Interviewer: The target is a YbjN domain-containing protein from Gammaproteobacteria, possibly just one domain of it, and the binder is a 94-residue minibinder.

Target: MITVVTPDAEQVTRWLQQANIQHYICDQCHGLHLSELQSREGVVDARLFVEEDGLLLTSELEIRPGALFAVQAELSALNMQYPSLKLFLDVNDDSMPRLVACDLLLGRQGVTFDQFIYFVQATVDGTVQLLEECQQAGWLFWPDEEGAPAEPGALH

Starting design: SMSRKELYLRLLQIAKEVHARAYENGQTLDENGEVKSDAELRAFFLREFKKGVRENGVDASEELIEFFVLGIPEVARKTYERAKAAAERSGLSQ

The two are predicted to dock like this:
Amino acid sequence: MITVVTPDAEQVTRWLQQANIQHYICDQCHGLHLSELQSREGVVDARLFVEEDGLLLTSELEIRPGALFAVQAELSALNMQYPSLKLFLDVNDDSMPRLVACDLLLGRQGVTFDQFIYFVQATVDGTVQLLEECQQAGWLFWPDEEGAPAEPGALH
Amino acid sequence: SMSRKELYLRLLQIAKEVHARAYENGQTLDENGEVKSDAELRAFFLREFKKGVRENGVDASEELIEFFVLGIPEVARKTYERAKAAAERSGLSQ
Repeated sequence: MITVVTPDAEQVTRWLQQANIQHYICDQCHGLHLSELQSREGVVDARLFVEEDGLLLTSELEIRPGALFAVQAELSALNMQYPSLKLFLDVNDDSMPRLVACDLLLGRQGVTFDQFIYFVQATVDGTVQLLEECQQAGWLFWPDEEGAPAEPGALH
Repeated sequence: SMSRKELYLRLLQIAKEVHARAYENGQTLDENGEVKSDAELRAFFLREFKKGVRENGVDASEELIEFFVLGIPEVARKTYERAKAAAERSGLSQ
């Protein structure tokens, strides 16, 4: 049976459980953490958000400050290479810079289980490919990398 | 009293400007018109980036400057290679 629903957090949780996709909810955040993707080295956050208009899957890759220019210079090409992902740099005071990869499944008119699972799988697969490219390019922050400088301008 | 975010964005802008000027002036090329070696680009961009940091009044440690410059040679080489590929596709060549 194909069921079309406008998904809420309870339905999304049931669908993740049905697909055996490891996840958790924490008290401090507004999303469902995707445990497997979030556990990959270089990924500091991977969350699925239930929004009014749909489902937003956002992953954050930790970037060395020295790679910022290289990443920025490649953003257009990366966005073309990963057309289902929106890619941008997020620079903030509380952490190392992050390359954000996200995708939105518009769901106001309804979503099936198969559409949801395909969305999650395709977005995760694209994010993993991006992560591997960043590793090969040497862009990821590696706190135990030999020769890496100390984090400069520490906040607080 | 510059925040980390502001510092990184200022350094990023300086890196962009240093690279753009070097590219426009042919300073990334050797005497044969080929892109310089990685070692040559690193030495050149370290000098130019330090000058840009000083001229813009940015208070950055030597370690941060050296760490941040590492990406500029990579961009310079890719910029050259893309321009060369584009010229070859259009039939324009030296």

How does the binder sit?

Designer: The structures here, and every verdict on whether binding goes up, down or stays put, come from computation rather than measurement. The binder uses helices 1 and 3. Along helix 1, Tyr8, Leu9 and Leu12 cover a nonpolar patch made of the target's Pro65, Leu68, Phe69, Val91 and Pro97. Phe69 is also surrounded by the binder's Ala15, Lys16, His19, Ile72 and Val75, while the binder's Phe67 and Phe68 lie against Pro65.

Polar contacts flank this patch. The binder's Ser3 and the backbone of Arg4 and Lys5 hydrogen-bond to the target's Asp93. On helix 3, the binder's Glu74 hydrogen-bonds to the target's Trp139, and its Arg82 forms a salt bridge with the target's own Glu74.

Interviewer: The first design carries P73V, in helix 3. How does it fare?

Designer: It is predicted to bind more tightly and becomes the incumbent, the design that later mutations are made on and compared with. Neither proline nor valine keeps a steady contact with the target. Nearby, the binder's Phe68 gains the target's Gly66, and Phe67 leaves Pro65. Proline lacks the backbone NH needed for helical hydrogen bonding, so replacing it may let helix 3 settle better.

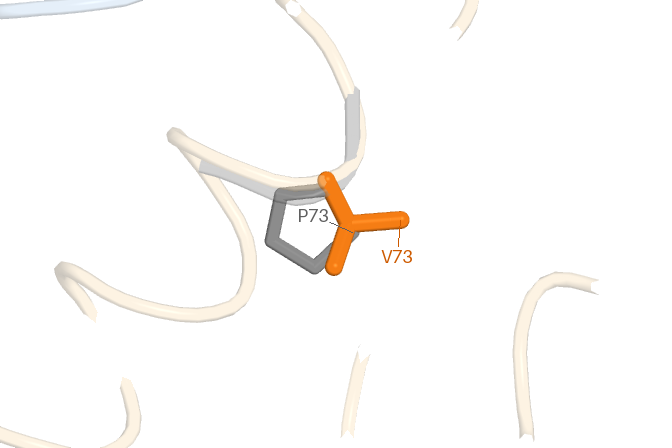
P73V, with no target residue near enough to draw; in the close-ups the old side chain is gray, the new one orange and target residues blue. Dashes in these pictures mark polar contacts in a single prediction; a bond that most other predictions lack is treated as absent in the text.

Interviewer: What about L12W, in helix 1?

Designer: That is a predicted loss. Tryptophan keeps leucine's contacts with the target's Leu68, Phe69 and Gln72, reaches Leu89 and adds a hydrogen bond to Gln72. However, the binder's Tyr8 loses the target's Leu68, and its Ile72 loses Phe69. The large ring probably makes its contacts at the expense of its neighbors' fit.

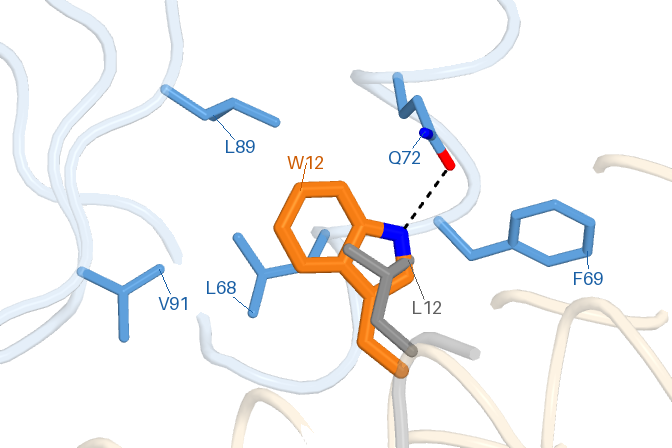
L12W with the target's Leu68, Phe69, Gln72, Leu89 and Val91.

Interviewer: And L64M, in helix 3?

Designer: Predicted binding is about the same, so leucine stays. In the incumbent, the binder's Leu64 rests on Pro152 near the target's C-terminus, whereas methionine rests on Pro65. Trading one nonpolar contact for another seems to be an even exchange.

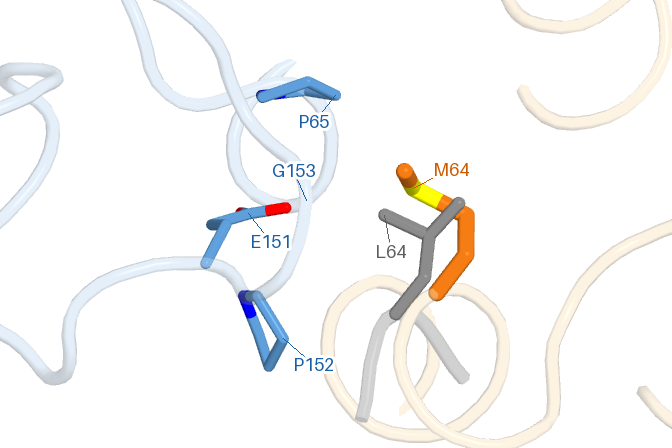
L64M with the target's Pro65, Glu151, Pro152 and Gly153.

Interviewer: Further along that helix, what does K78H do?

Designer: It is predicted to impair binding. Lysine only grazes the target's Glu74 and Trp139, while histidine makes a hydrogen bond to that glutamate, so the contacts alone don't explain the loss. Perhaps lysine's positive charge is useful near an acidic residue even without close pairing, and a mostly neutral histidine gives that up.

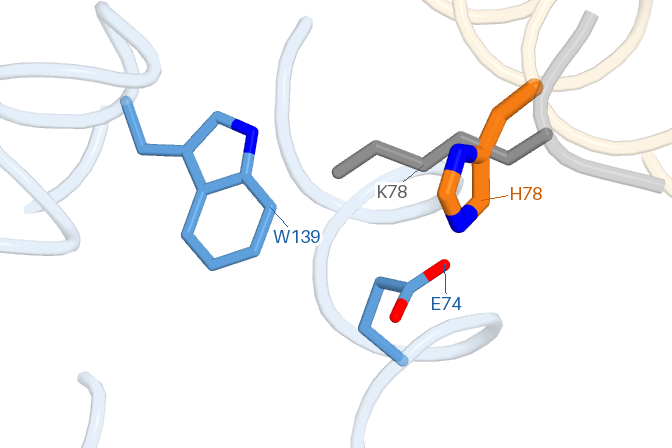
K78H with the target's Glu74 and Trp139.

Interviewer: What happens with D59F, in a loop?

Designer: There is no real predicted change, and the mutation is dropped. Neither aspartate nor phenylalanine holds a contact with the target, so the aromatic ring has nothing there to bury itself against.

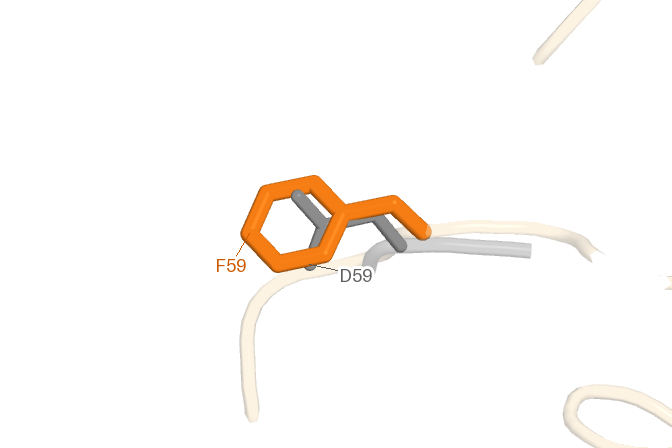
D59F, with no target residue close enough to be drawn.

Interviewer: How does F67D, in helix 3, come out?

Designer: It is a predicted gain, and P73V/F67D becomes the incumbent. In the previous incumbent, Phe67 lies against Gly147 and Pro149 near the target's C-terminus. Aspartate instead forms a salt bridge with the target's Arg64, touches Gly66 and hydrogen-bonds to its backbone. A short carboxylate appears well suited to this spot, where a positive charge and a backbone NH lie close together.

The rest of the interface shifts too. The binder's Arg4 gains contact with the target's Asp93, Lys16 hydrogen-bonds to Gln72, and Leu64 meets Pro65. Meanwhile the binder's Tyr8 loses the target's Leu68, and Leu12 loses Gln72.

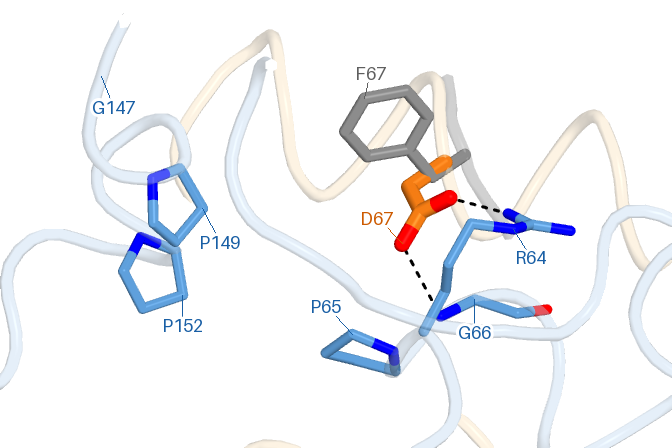
F67D with the target's Arg64, Pro65, Gly66, Gly147, Pro149 and Pro152.

Interviewer: What is the result of A15W, in helix 1?

Designer: The design is predicted to bind far more weakly. Ala15 sits directly against the target's Phe69, and with tryptophan the binder cannot be placed reliably, so there are no new contacts to interpret. The likely explanation is that a space suited to a methyl group cannot take a double ring.

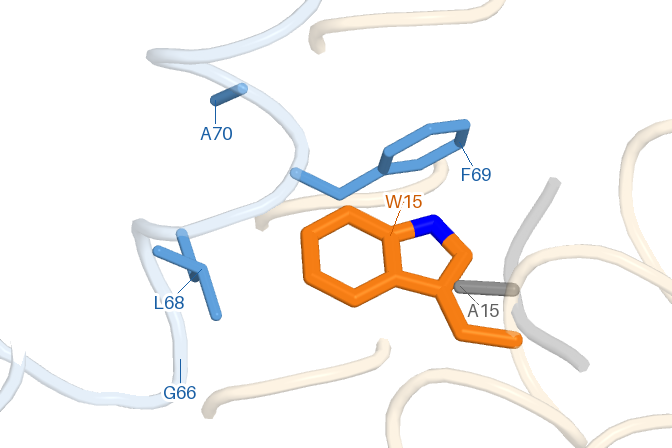
A15W with the target's Gly66, Leu68, Phe69 and Ala70.

Interviewer: Back at position 12, what about L12V?

Designer: Binding is predicted to hold steady, and leucine is retained. Valine still touches the target's Leu68 and Phe69. The binder's Tyr8 regains Leu68, while Arg4 loses its contact with the target's Asp93 and Lys16 its hydrogen bond to Gln72. Taken with L12W, this suggests the site accepts a somewhat smaller aliphatic side chain more readily than a much larger ring.

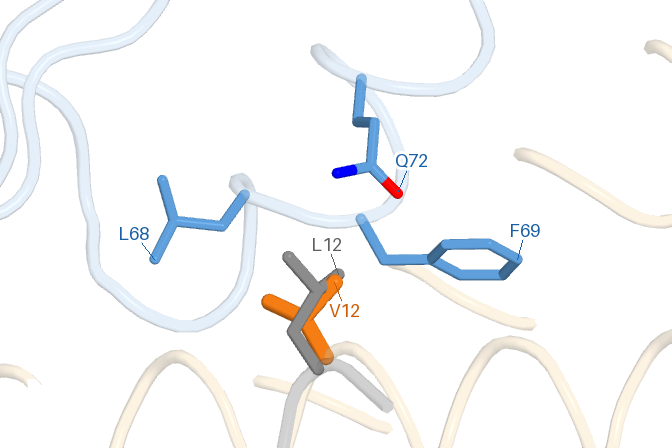
L12V with the target's Leu68, Phe69 and Gln72.

Interviewer: And E6Q, near the start of helix 1?

Designer: It makes little predicted difference, so the incumbent stands. Glutamate merely brushes the target's Asp93, and glutamine has no lasting contact; the binder's Ala15 also slips from Phe69. Removing a negative charge near an aspartate could help in principle, but these two are probably too loosely associated to matter.

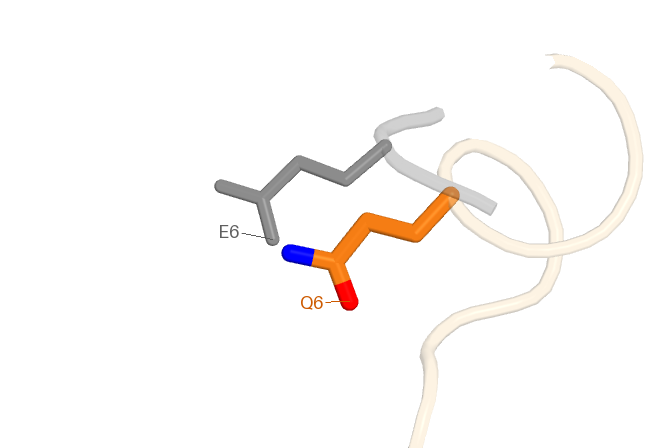
E6Q, with no target residue within drawing range.

Interviewer: How does L64V compare?

Designer: It is level with the incumbent in predicted binding and isn't kept. The shorter valine gives up leucine's contact with the target's Pro65, and the binder's Ala15 again loses Phe69. With methionine also neutral, position 64 looks peripheral.

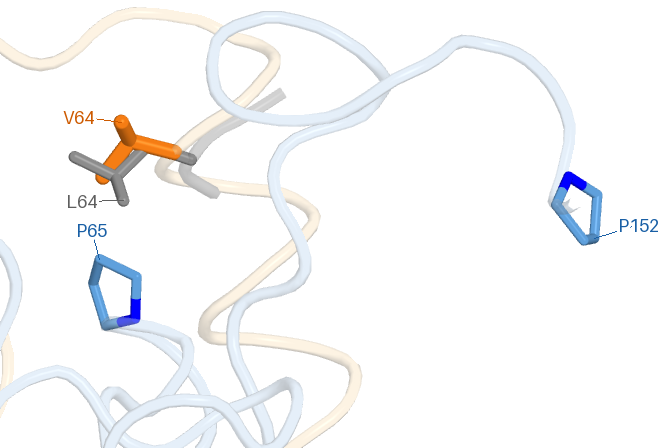
L64V with the target's Pro65 and Pro152.

Interviewer: What does the charge reversal K5E do in helix 1?

Designer: Predicted binding is essentially unchanged, and lysine stays. Glutamate keeps the contacts with the target's Val91, Asn92 and Asp93, including the backbone hydrogen bond to Asp93. It does bring like charges together, and the binder's Arg4 loses its contact with that aspartate. The tolerance may arise because a main-chain hydrogen bond can survive a change of side chain.

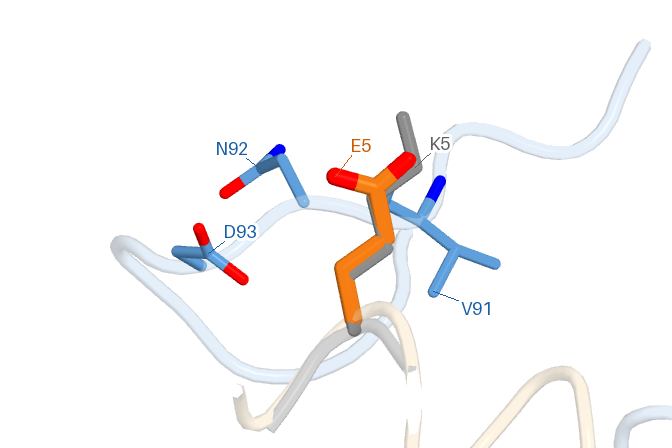
K5E with the target's Val91, Asn92 and Asp93.

Interviewer: And S3D, in the loop just before that helix?

Designer: The prediction is neutral, so it isn't adopted. Serine's hydrogen bond to the target's Asp93 gives way to a contact between like charges, and the binder's Ala15 loses Phe69. That sounds unfavorable, and the contacts don't explain why it is tolerated. Water may screen the charges at this edge of the interface.

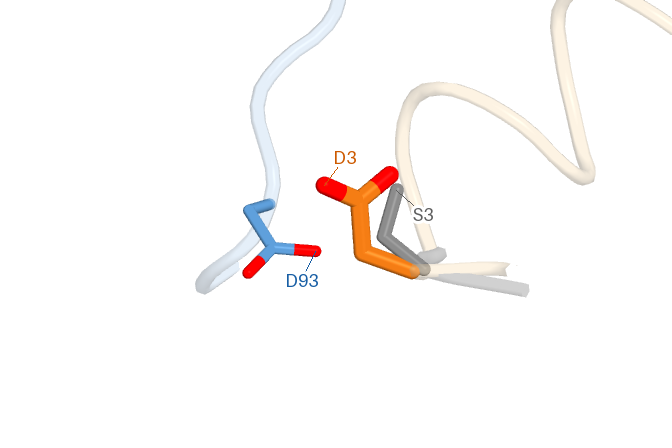
S3D with the target's Asp93.

Interviewer: What comes of I72L, in helix 3?

Designer: It is predicted to preserve binding without improving it, so isoleucine remains. Both side chains lean on the target's Phe69. They have the same size and nonpolar character, and the ring apparently accepts either branching pattern.

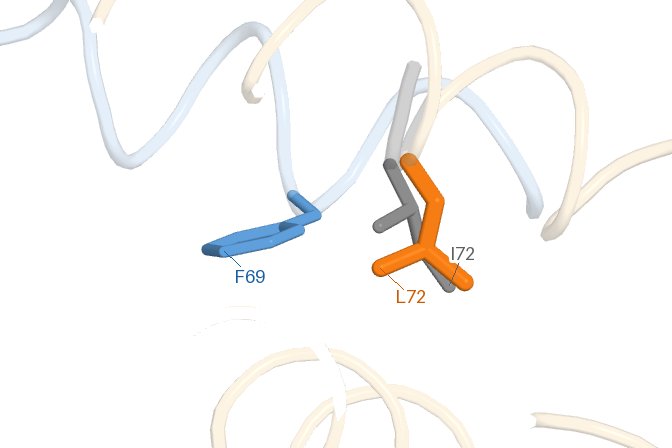
I72L with the target's Phe69.

Interviewer: What about E74Q, on the same helix?

Designer: Neither a gain nor a loss is predicted, and the incumbent stays. Like glutamate, glutamine touches the target's Ala70 and hydrogen-bonds to Trp139. It has less close contact with that tryptophan but adds a hydrogen bond to the backbone of Ala137, while the binder's Asp67 nestles against the target's Arg64. Either side chain can accept a hydrogen bond from an indole NH, so the charge seems dispensable.

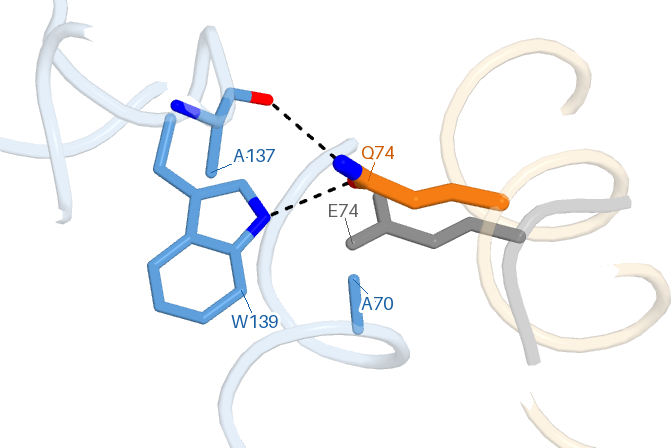
E74Q with the target's Ala70, Ala137 and Trp139.

Interviewer: How does M2F fare, at the binder's N-terminal end?

Designer: Predicted binding barely moves, and the mutation is set aside. Neither methionine nor phenylalanine engages the target consistently. As with D59F, putting a ring on an unengaged loop creates no new interface.

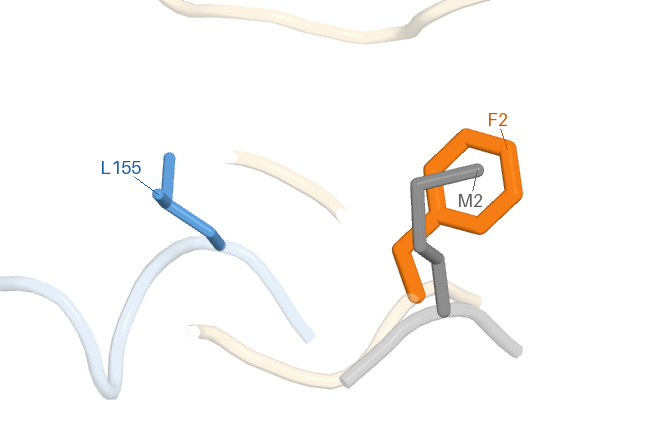
M2F with the target's Leu155.

Interviewer: And F68Y, in helix 3?

Designer: It is predicted to bind about as well, so phenylalanine is kept. Both rings lie against the target's Pro65 and Gly66, though with tyrosine the binder's Ala15 loses Phe69. The added hydroxyl finds no hydrogen bond on the target, suggesting that the shared ring does the work.

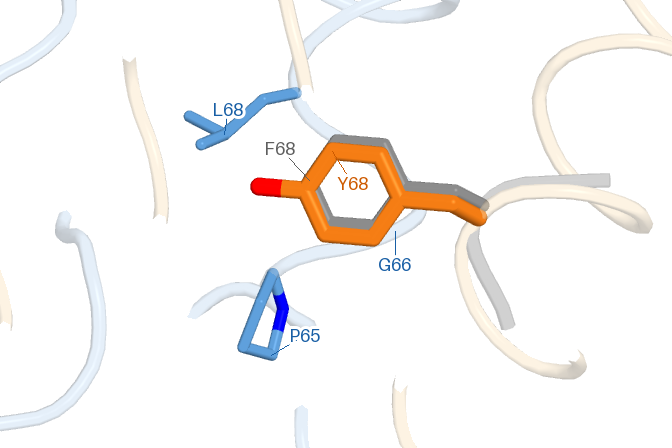
F68Y with the target's Pro65, Gly66 and Leu68.

Interviewer: What does R4H do, at the start of helix 1?

Designer: It leaves predicted binding much as it is and is not carried forward. Arginine rests against the target's Asp93, whereas histidine only skims Asn92 and Asp93. The arginine has no salt bridge there in the incumbent, which may be why it is so easily replaced.

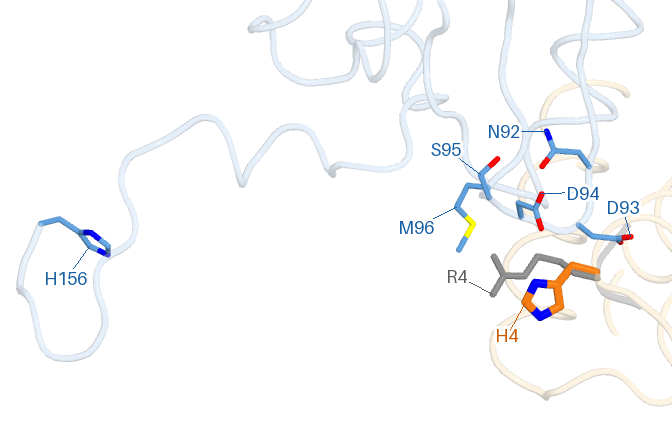
R4H with the target's Asn92, Asp93, Asp94, Ser95, Met96 and His156.

Interviewer: And R82V, in helix 3?

Designer: No appreciable change is predicted, so arginine stays. Valine gives up the salt bridge with the target's Glu74 and makes no steady contact in its place. The binder's Ala15 also loses the target's Phe69, and Val75 loses Ala73. The contacts don't account for the tolerance, although an exposed salt bridge often adds little because water solvates both partners well.

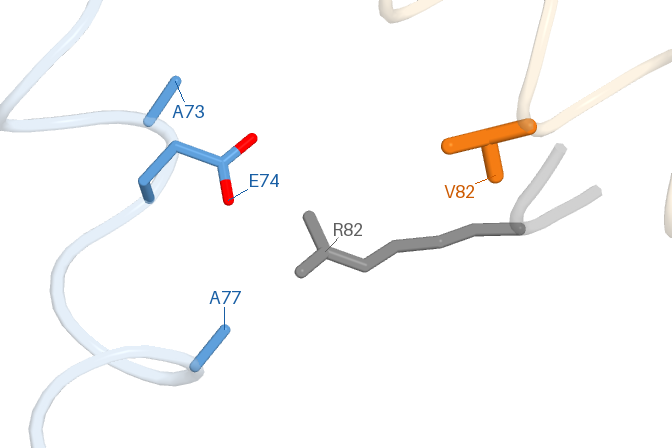
R82V with the target's Ala73, Glu74 and Ala77.

Interviewer: Which design is best overall?

Designer: P73V/F67D, which is predicted to bind far more tightly than the starting design and has a confidently modelled interface.

Final design: SMSRKELYLRLLQIAKEVHARAYENGQTLDENGEVKSDAELRAFFLREFKKGVRENGVDASEELIEDFVLGIVEVARKTYERAKAAAERSGLSQ

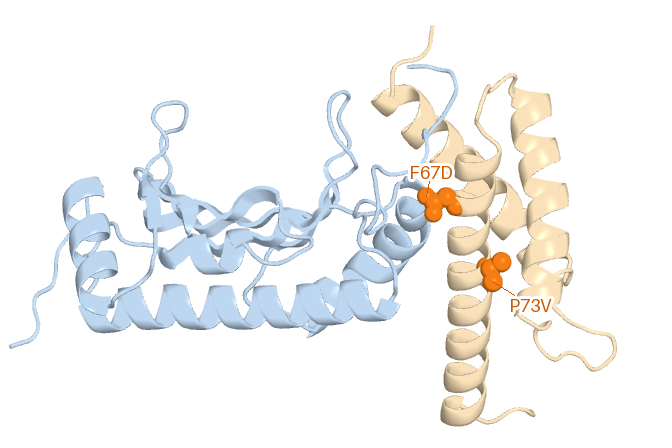
The whole final complex, with the target pale blue, the binder pale orange and side chains that differ from the start as orange spheres.

Interviewer: So what does this target want from a binder?

Designer: The predictions favor a close-fitting, largely nonpolar surface around the target's Pro65, Leu68, Phe69 and Val91. On the binder, that means a small residue at 15, leucine or valine at 12, isoleucine or leucine at 72, and phenylalanine or tyrosine at 68. The binder's Tyr8, Leu9, Lys16, His19 and Val75 complete this surface, although no mutation tests them.

Beside it, the predictions favor aspartate at binder position 67, facing the target's Arg64 and the Gly66 backbone, and valine over proline at 73. Either glutamate or glutamine at 74 can hydrogen-bond to the target's Trp139, and lysine is preferred to histidine at 78. Binder positions 2 to 6, 59, 64 and 82 tolerate the substitutions tried without a predicted gain. The main thing to avoid is bulk against the target's Phe69: tryptophan brings a predicted loss at position 12, despite its added contacts, and a large one at 15.